Designing a minibinder against a type 11 methyltransferase

A phenylalanine stands out from a helix of our target, a type 11 methyltransferase from the Cyanobacteriota/Melainabacteria group. Beside it runs a strand of alternating polar, aromatic and aliphatic side chains, and here our 63-residue minibinder sits. All structures and outcomes come from a structure prediction model, so real binding may differ.

Target: MTLTENNSSEYVGPKLGGFATKLSWYARQKMFDFLMALANPSAATTVLDVGVTSDRREDCNFFEKLYPHKDKITAVGIEDAAFLEKEYPGLKYVCSDGLSLPFPDKSFDLVVSFAVIEHVGSRTQQQAFVRELCRVGKTCCITTPNRWYPVEFHTAVPLIHWFPPSWFRALLKLLGKHFFAKEENLNLLSEKEVLKMLPADAEVYTRYFRLLGLISNLLFYFVI

Starting binder: DNILIYRYRSPETGELVEITFQTADKQAGAVRRKVRRGEINVDDDDDDYIDDDGIRIVVRRRR

This is the structural model for those sequences.
């Protein structure tokens, strides 16, 4: 239906055919199901989702679609996603970035952020992002693509993202991929790099998600 | 055949303790409950075993 505004996000990878969308949705369903099994939230659990998008594709904002207690969700994004309050009665939407969340310390039982940290900037900004999630949440869950997967999912370009970042960004510019050639738009992470950003005293669960036998995505669940 | 990895820094020794569970995703809650209840044996001598629920547990320590 094209009667709604075109709210496509530049942070979401290329639009692919219906089969690829179904695979993306299936992968997100698996991440959601695992998180529910690990976290086992109750009807009283307060949840903050950091990094909701204006994009209305069926595989976007999957947490809001799947989580049953809509009235316990606060959703934060930099893009205009106020439509979520109308689509899911009881949900609160707040326009804010993840580096300075407008919430008190430990005000949420569970903070989730799916495929956002690779888009928040430098390593210093990514660490500040993690620190802010830990400030407002008692328990946190983040996911991110694995840098070491042989195909980079946002650009669909293989291997060059394994080079030092300055070389990778220069090659992306040569390929006409200017948006993702900027650190603030794509700064990929490995498992080791994410673990270094977590508080030293955090207890951390890690779940690897695989595509074609290789780790494509990382999930981290941590308690402070 | 899923791998769930739990990591913490031991307050007593300063070591990074890494516990790998080979379980189905539906068992993730049971794993978390075992961790919270202190039911995981982290003795140096028994670092790769199958518990009473059939979950394979591998313990590694790094300084």
């Amino acid at each position: 239906m094209t009667l709604t505004e075109n709210n496509s996000s530049e942070y979401v990878g290329p639009k692919l055919g219906g089969f690829a969308t179904k695979l993306s949705w299936y992968a997100r369903q698996k991440m959601f199901d695992f998180l529910m099994a690990l976290a086992n939230p109750s009807a009283a659990t307060t949840v903050l989702d950091v990094g909701v998008t204006s994009d209305r594709r069926e595989d976007c904002n999957f947490f809001e679609k799947l989580y049953p207690h809509k009235d316990k969700i606060t959703a934060v994004g930099i893009e205009d996603a106020a439509f979520l309050e109308k689509e899911y009665p009881g949900l609160k939407y707040v326009c804010s970035d993840g580096l300075s969340l407008p919430f008190p310390d430990k005000s949420f039982d569970l903070v989730v952020s799916f495929a956002v940290i690779e888009h928040v900037g430098s390593r210093t900004q990514q660490q500040a992002f993690v620190r802010e999630l830990c400030r407002v949440g008692k328990t946190c869950c983040i996911t991110t693509p694995n840098r070491w997967y042989p195909v980079e999912f946002h650009t669909a370009v293989p291997l060059i993202h394994w080079f030092p970042p300055s070389w990778f960004r220069a090659l992306l510019k040569l390929l006409g991929k200017h948006f993702f050639a900027k650190e603030e738009n794509l700064n990929l992470l490995s498992e080791k790099e994410v673990l270094k950003m977590l508080p030293a005293d955090a207890e951390v669960y890690t779940r690897y998600f695989r595509l074609l036998g290789l780790i494509s995505n990382l999930l981290f669940y941590f308690v402070i | 055949d899923n791998i769930l990895i739990y990591r913490y820094r031991s307050p007593e020794t300063g070591e990074l303790v890494e516990i790998t569970f080979q379980t189905a995703d539906k068992q993730a809650g049971a794993v978390r409950r075992k961790v919270r209840r202190g039911e995981i044996n982290v003795d140096d001598d028994d670092d790769d075993y199958i518990d009473d629920d059939g979950i394979r547990i591998v313990v590694r320590r790094r300084r």

The binder's first strand pairs with the target's V204 and T206, while its first helix lies against the target's F34, A37 and L38. Mutated residues always belong to the binder, and the partners they touch to the target. Each mutant is built on the current lead, initially the starting binder, and compared with it.

Take N2Q, I3W and R7Y. Loop residue N2 hydrogen-bonds to R207. On the strand, I3 grazes T206 through Y208, while R7 salt-bridges E191, touches L195 and hydrogen-bonds to V204 and T206. Gain, loss, or wash?

Prediction: A large loss. The binder cannot be placed reliably. Tyrosine cannot supply the salt bridge, though any of these mutations could contribute.

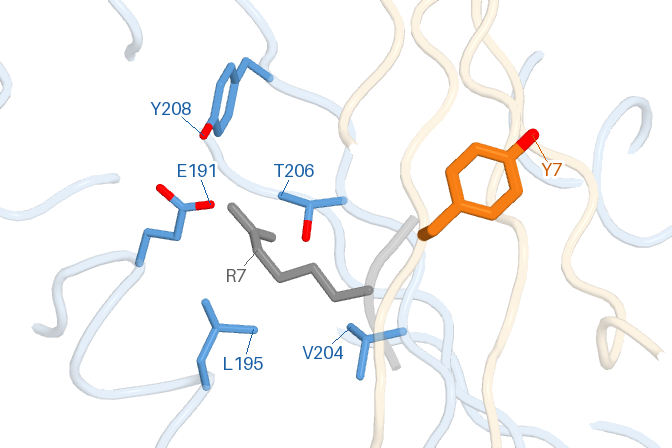
R7Y overlaid on the earlier pose near target E191 and L195, with the old side chain gray, the new orange and target residues blue. Each close-up shows one of several predicted models, with close polar atoms joined by dashes; the text goes by what most predictions agree on, which may be fewer bonds.

Consider N2S, R7I and R32G. N2 and R7 hold R207 and E191, while helix residue R32 rests against Y205 and hydrogen-bonds to Y221 and the backbone of L38 and A39. Would the complex be more or less stable?

Prediction: Much less stable. No dependable arrangement emerges. Position 7 loses its charge, and glycine may also loosen the helix.

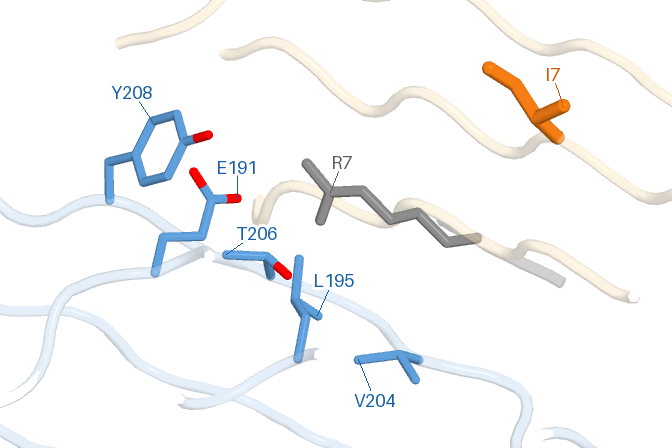
R7I overlaid on the earlier pose near target E191 and L195.

I5 pairs with the T206 backbone and touches Y208, Y6 hydrogen-bonds to E203 and touches Y205, and R32 reaches L38 and Y221. Do I5S, Y6I and R32F improve recognition?

Prediction: No, it worsens sharply. The placement is uncertain, but serine plausibly offers Y208 too little nonpolar surface.

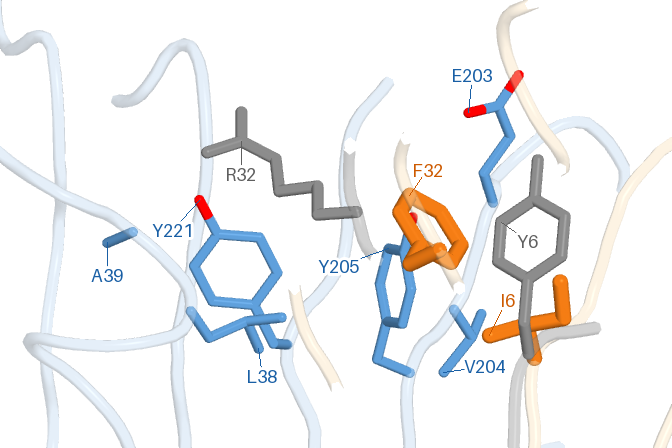
R32F and Y6I overlaid on the earlier pose near target L38, E203, Y205 and Y221.

I3V shortens the side chain skimming T206 through Y208, and P11K changes a loop residue with no lasting target contact. Gain, loss, or wash?

Prediction: A gain, and this becomes the current lead. The contacts are unchanged and do not explain it.

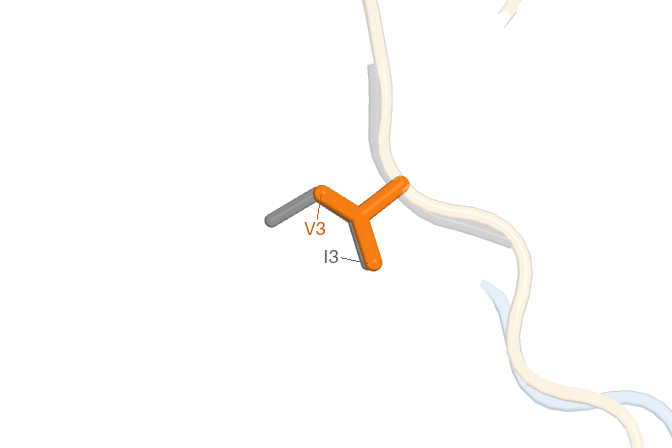
I3V, with no target residue close enough to draw.

On the helix, D25 touches F34 and salt-bridges R207, while K26 brushes A37. With D25N and K26W, is the complex more or less stable?

Prediction: Less stable. W26 reaches F34, but N25 loses both partners. The new aromatic contact probably cannot repay the lost charge pair.

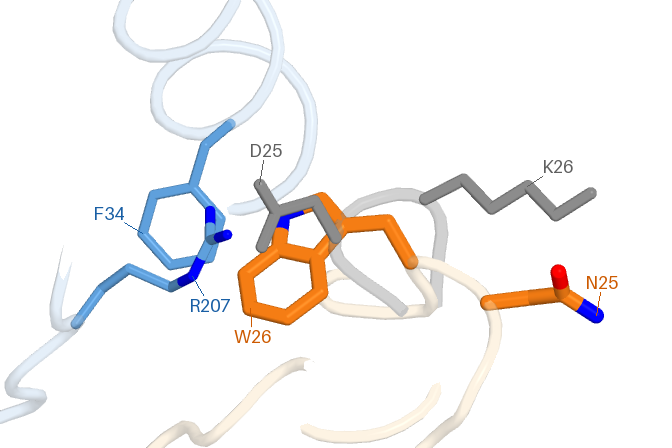
D25N and K26W near target F34 and R207, with the old binder overlaid on the new pose.

Y6 hydrogen-bonds to E203, helix residue G29 to the A37 backbone, and R32 to L38, A39 and Y221. Do Y6L, G29I and R32A improve recognition?

Prediction: Yes, and all three enter the current lead. L6 still lies against E203 and Y205, A32 only grazes Y205, and I29 takes over F34, A37 and L38 from the binder's A28. The binder's V3 now pairs with the Y208 backbone, and its L4 reaches R207. Nonpolar packing and longer strand pairing may outweigh the lost hydrogen bonds.

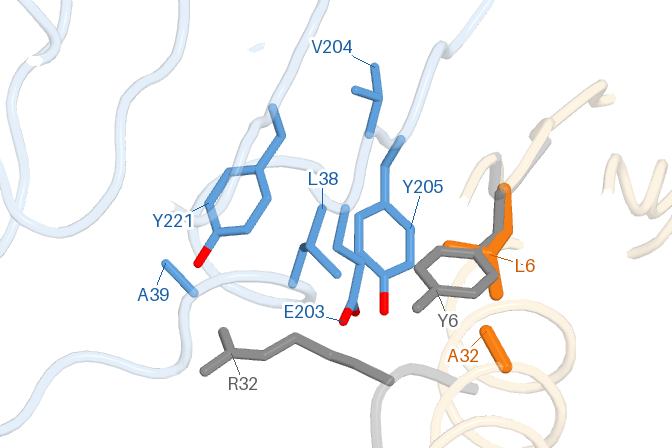
Y6L and R32A near target L38, E203, Y205 and Y221.

S10D on the strand and A24P and V42T in loops all replace residues without a regular target partner. Gain, loss, or wash?

Prediction: A wash, so the current lead stays. The new residues find no partner either, which probably explains it.

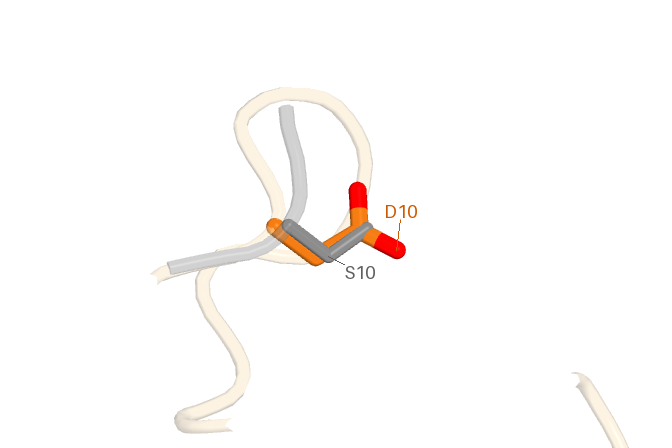
S10D, with no target residue close enough to draw.

Terminal D1 brushes R210, and strand residue Y8 leans on E203. Would D1W and Y8K make the complex more or less stable?

Prediction: Much less stable. W1 only skims R210, and K8 touches E203 without a salt bridge. The binder's L6 and R36 lose their packing against E203, with R36 now meeting Y205. Perhaps tyrosine helps organize this corner.

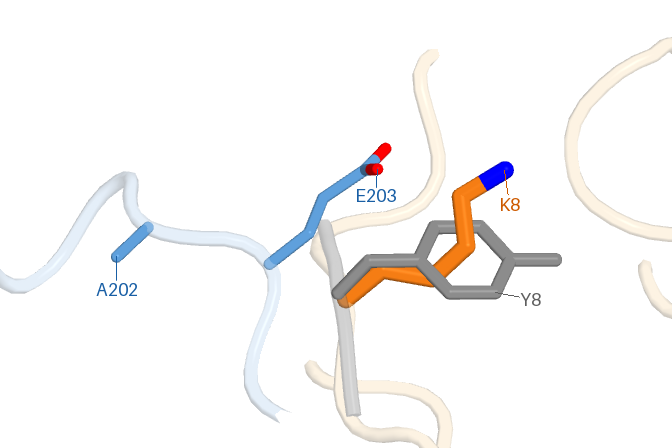
Y8K near target A202 and E203.

L6 touches E203 and Y205, R7 pairs with E191, and helix residue R36 salt-bridges E203. Do L6F, R7K and R36L improve recognition?

Prediction: No, it worsens greatly, leaving no trustworthy placement. Leucine cannot form a salt bridge, and lysine, though positive, may lack the reach and hydrogen-bonding geometry of arginine.

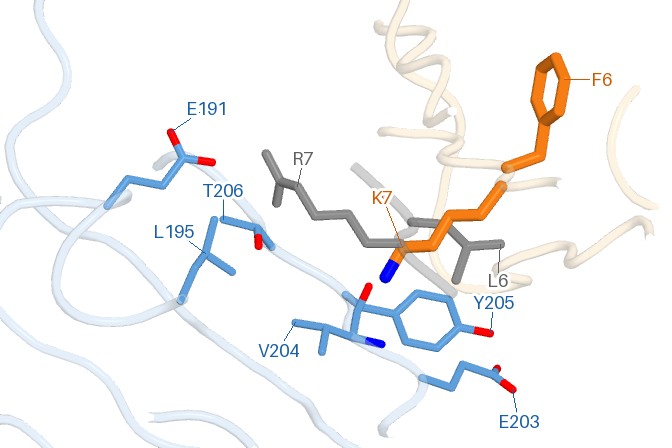
R7K and L6F overlaid on the earlier pose near target E191, E203 and Y205.

Try L4R, L6I and I29M. Strand residue L4 nestles among F34, Y205 and R207, L6 meets E203 and Y205, and I29 covers F34, A37 and L38. Gain, loss, or wash?

Prediction: A large loss. The binder finds no convincing position. Placing a charge between the target's aromatic rings is one plausible cause.

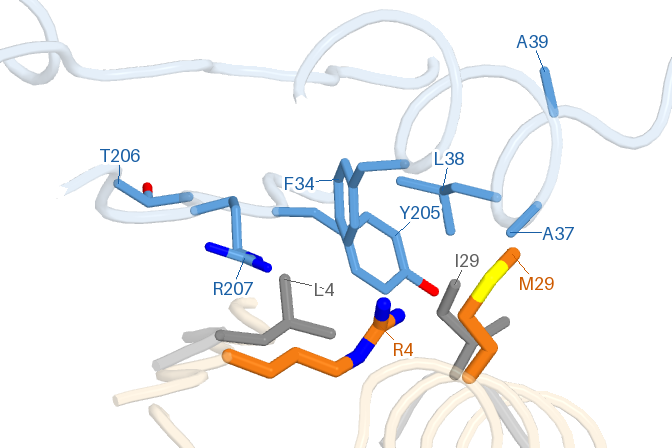
L4R and I29M overlaid on the earlier pose near target F34, A37, L38 and Y205.

V3 pairs with and rests against Y208, L6 contacts E203 and Y205, and helix residue Q27 has no consistent partner. With V3I, L6Y and Q27R, is the complex more or less stable?

Prediction: Less stable. I3 keeps the backbone bond but leans on R207 instead of Y208, Y6 regains its bond to E203, and R27 stays free. The binder's N2 trades R207 for R210, and its A24 meets F34 and R207 as D25 leaves F34. This rearrangement may cost more than the restored bond returns.

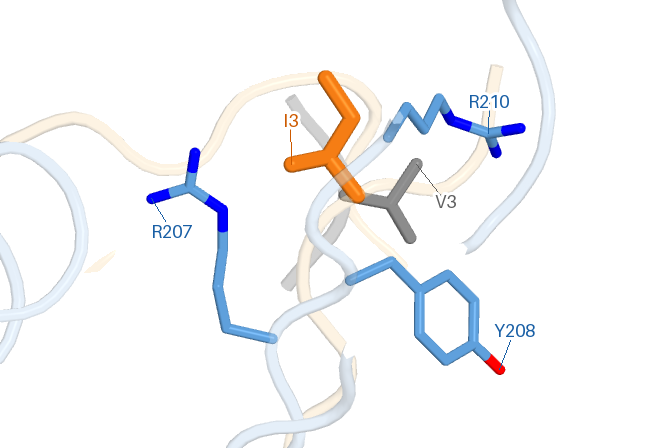
V3I near target R207, Y208 and R210.

N2 and D25 both hold R207, and I29 spans F34, A37 and L38. Do N2T, D25F and I29V improve recognition?

Prediction: No, it worsens markedly. T2 bonds through its backbone to R210, F25 lies against the target's D33, F34 and A37, and V29 falls short of F34. The salt bridge to R207 and the pairing of binder V3 with Y208 both disappear, probably weakening the hold on the target strand.

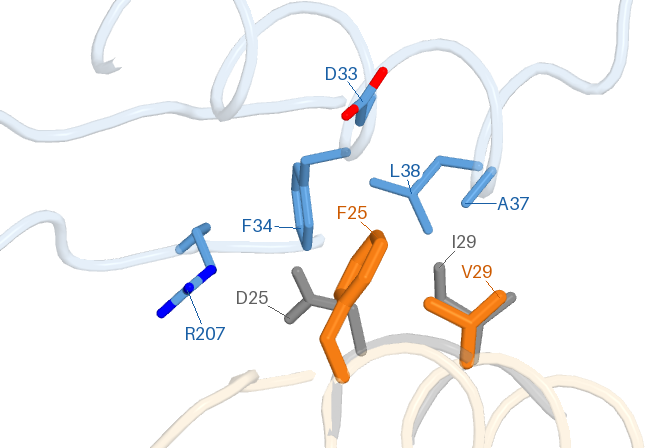
D25F and I29V near target D33, F34, A37, L38 and R207.

Now take L4Q, R7T and R33F. L4 sits against F34, Y205 and R207, R7 pairs with E191, and helix residue R33 hydrogen-bonds to the backbone of A37 and L38. Gain, loss, or wash?

Prediction: A large loss, with no reliable binding geometry. Each mutation removes something plausibly useful: a nonpolar side chain, a charge or hydrogen-bond donors.

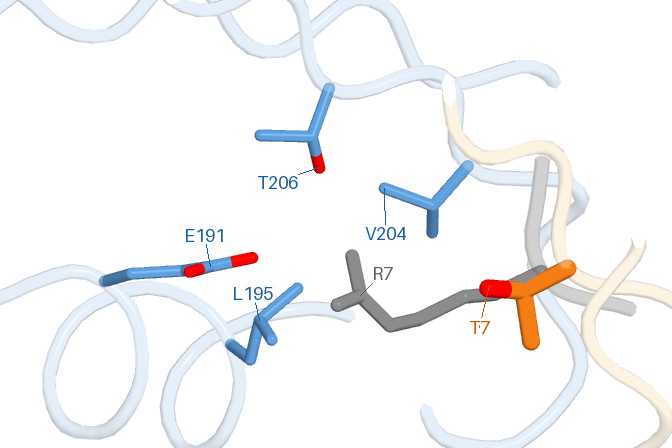
R7T overlaid on the earlier pose near target E191, L195, V204 and T206.

V3 rests on Y208, Y8 on E203, and R33 bonds to A37 and L38. Would V3Q, Y8R and R33L leave the complex more or less stable?

Prediction: Much less stable. R8 gains a salt bridge to E203, but Q3 keeps only its backbone bond and L33 merely touches L38. The binder's N2, L4 and L6 also shed contacts. Together, the losses seem to outweigh the new charge pair.

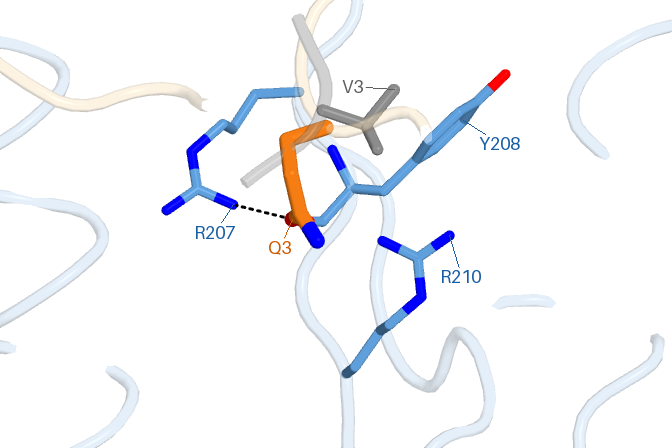
V3Q near target R207, Y208 and R210.

In the loops, D1 grazes R210, while T23 and D52 have no lasting target contact. Do D1Q, T23G and D52E improve recognition?

Prediction: Yes, and the mutant becomes the current lead. Q1 still only brushes R210, and G23 and E52 remain free. The binder's N2 loses its hydrogen bond to R207 and L4 its contact there, so the contacts do not explain the gain.

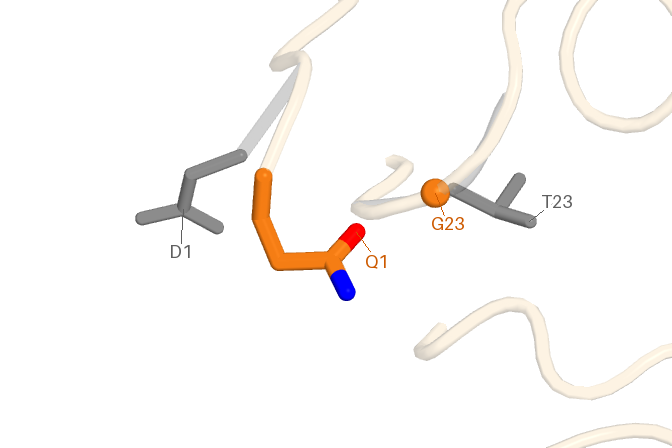
D1Q and T23G, with no target residue close enough to draw.

A24P and D44E in loops and K26D on the helix replace residues that do not steadily engage the target. Gain, loss, or wash?

Prediction: A wash, and the current lead stays. Only D26 even skims the target, at A37, so the interface probably changes little.

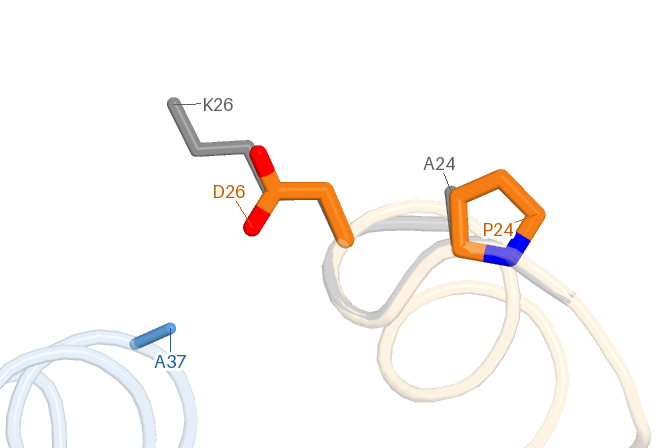
K26D and A24P, shown with target A37.

Q1 brushes R210, N2 leans on R207, and L6 lies against E203 and Y205. With Q1T, N2W and L6H, is the complex more or less stable?

Prediction: Much less stable. T1 bonds through its backbone to R210, W2 meets F34 and R207, and H6 hydrogen-bonds to E203 and Y205. On the binder's helix, however, D25 loses F34, I29 trades L38 for the target's D33, and R33 loses its bond to A37. The new contacts may come at the price of a well-seated helix.

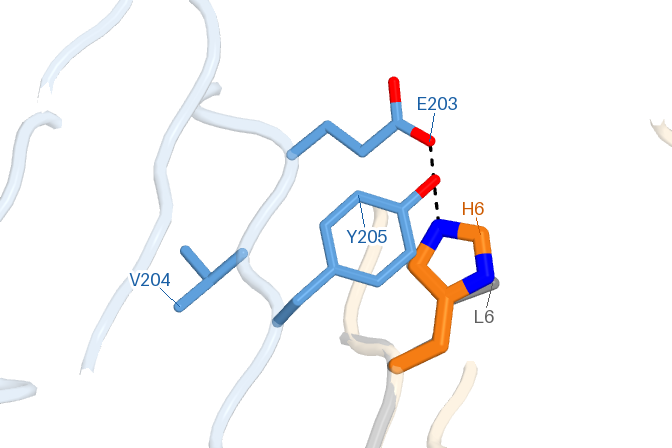
L6H near target E203, V204 and Y205.

The best design overall carries D1Q, I3V, Y6L, P11K, T23G, G29I, R32A and D52E. It is predicted to be far better than the start, with a confidently modelled interface.

Final binder: QNVLILRYRSKETGELVEITFQGADKQAIAVARKVRRGEINVDDDDDDYIDEDGIRIVVRRRR

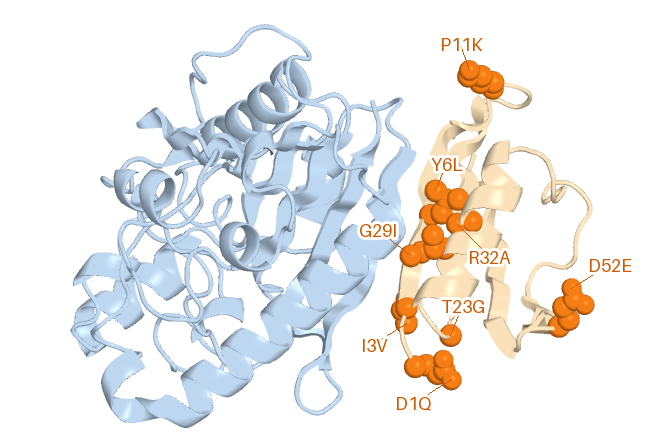
The final complex, with the target pale blue, the binder pale orange and side chains that differ from the start as orange spheres.

What does this target want? The predictions favor a binder strand whose positions 3, 5 and 7 pair with the backbone of the target's Y208, T206 and V204. They favor aliphatic side chains over the target's nonpolar surface: V3 and I5 on Y208, L4 and L6 around Y205, and I29 across F34, A37 and L38. Around these, the binder's R7, D25 and R36 complement the target's E191, R207 and E203, while Y8 rests on E203 and R33 bonds to the target helix backbone.

Since the mutations come in groups, individual roles remain inferences. Still, the predictions disfavor mutants that replace R7, even with lysine, remove the charge at 25, make position 4 polar, or exchange Y8 or R33. They also favor preserving the strand pairing and helix packing over adding hydrogen bonds or aromatic rings at their expense.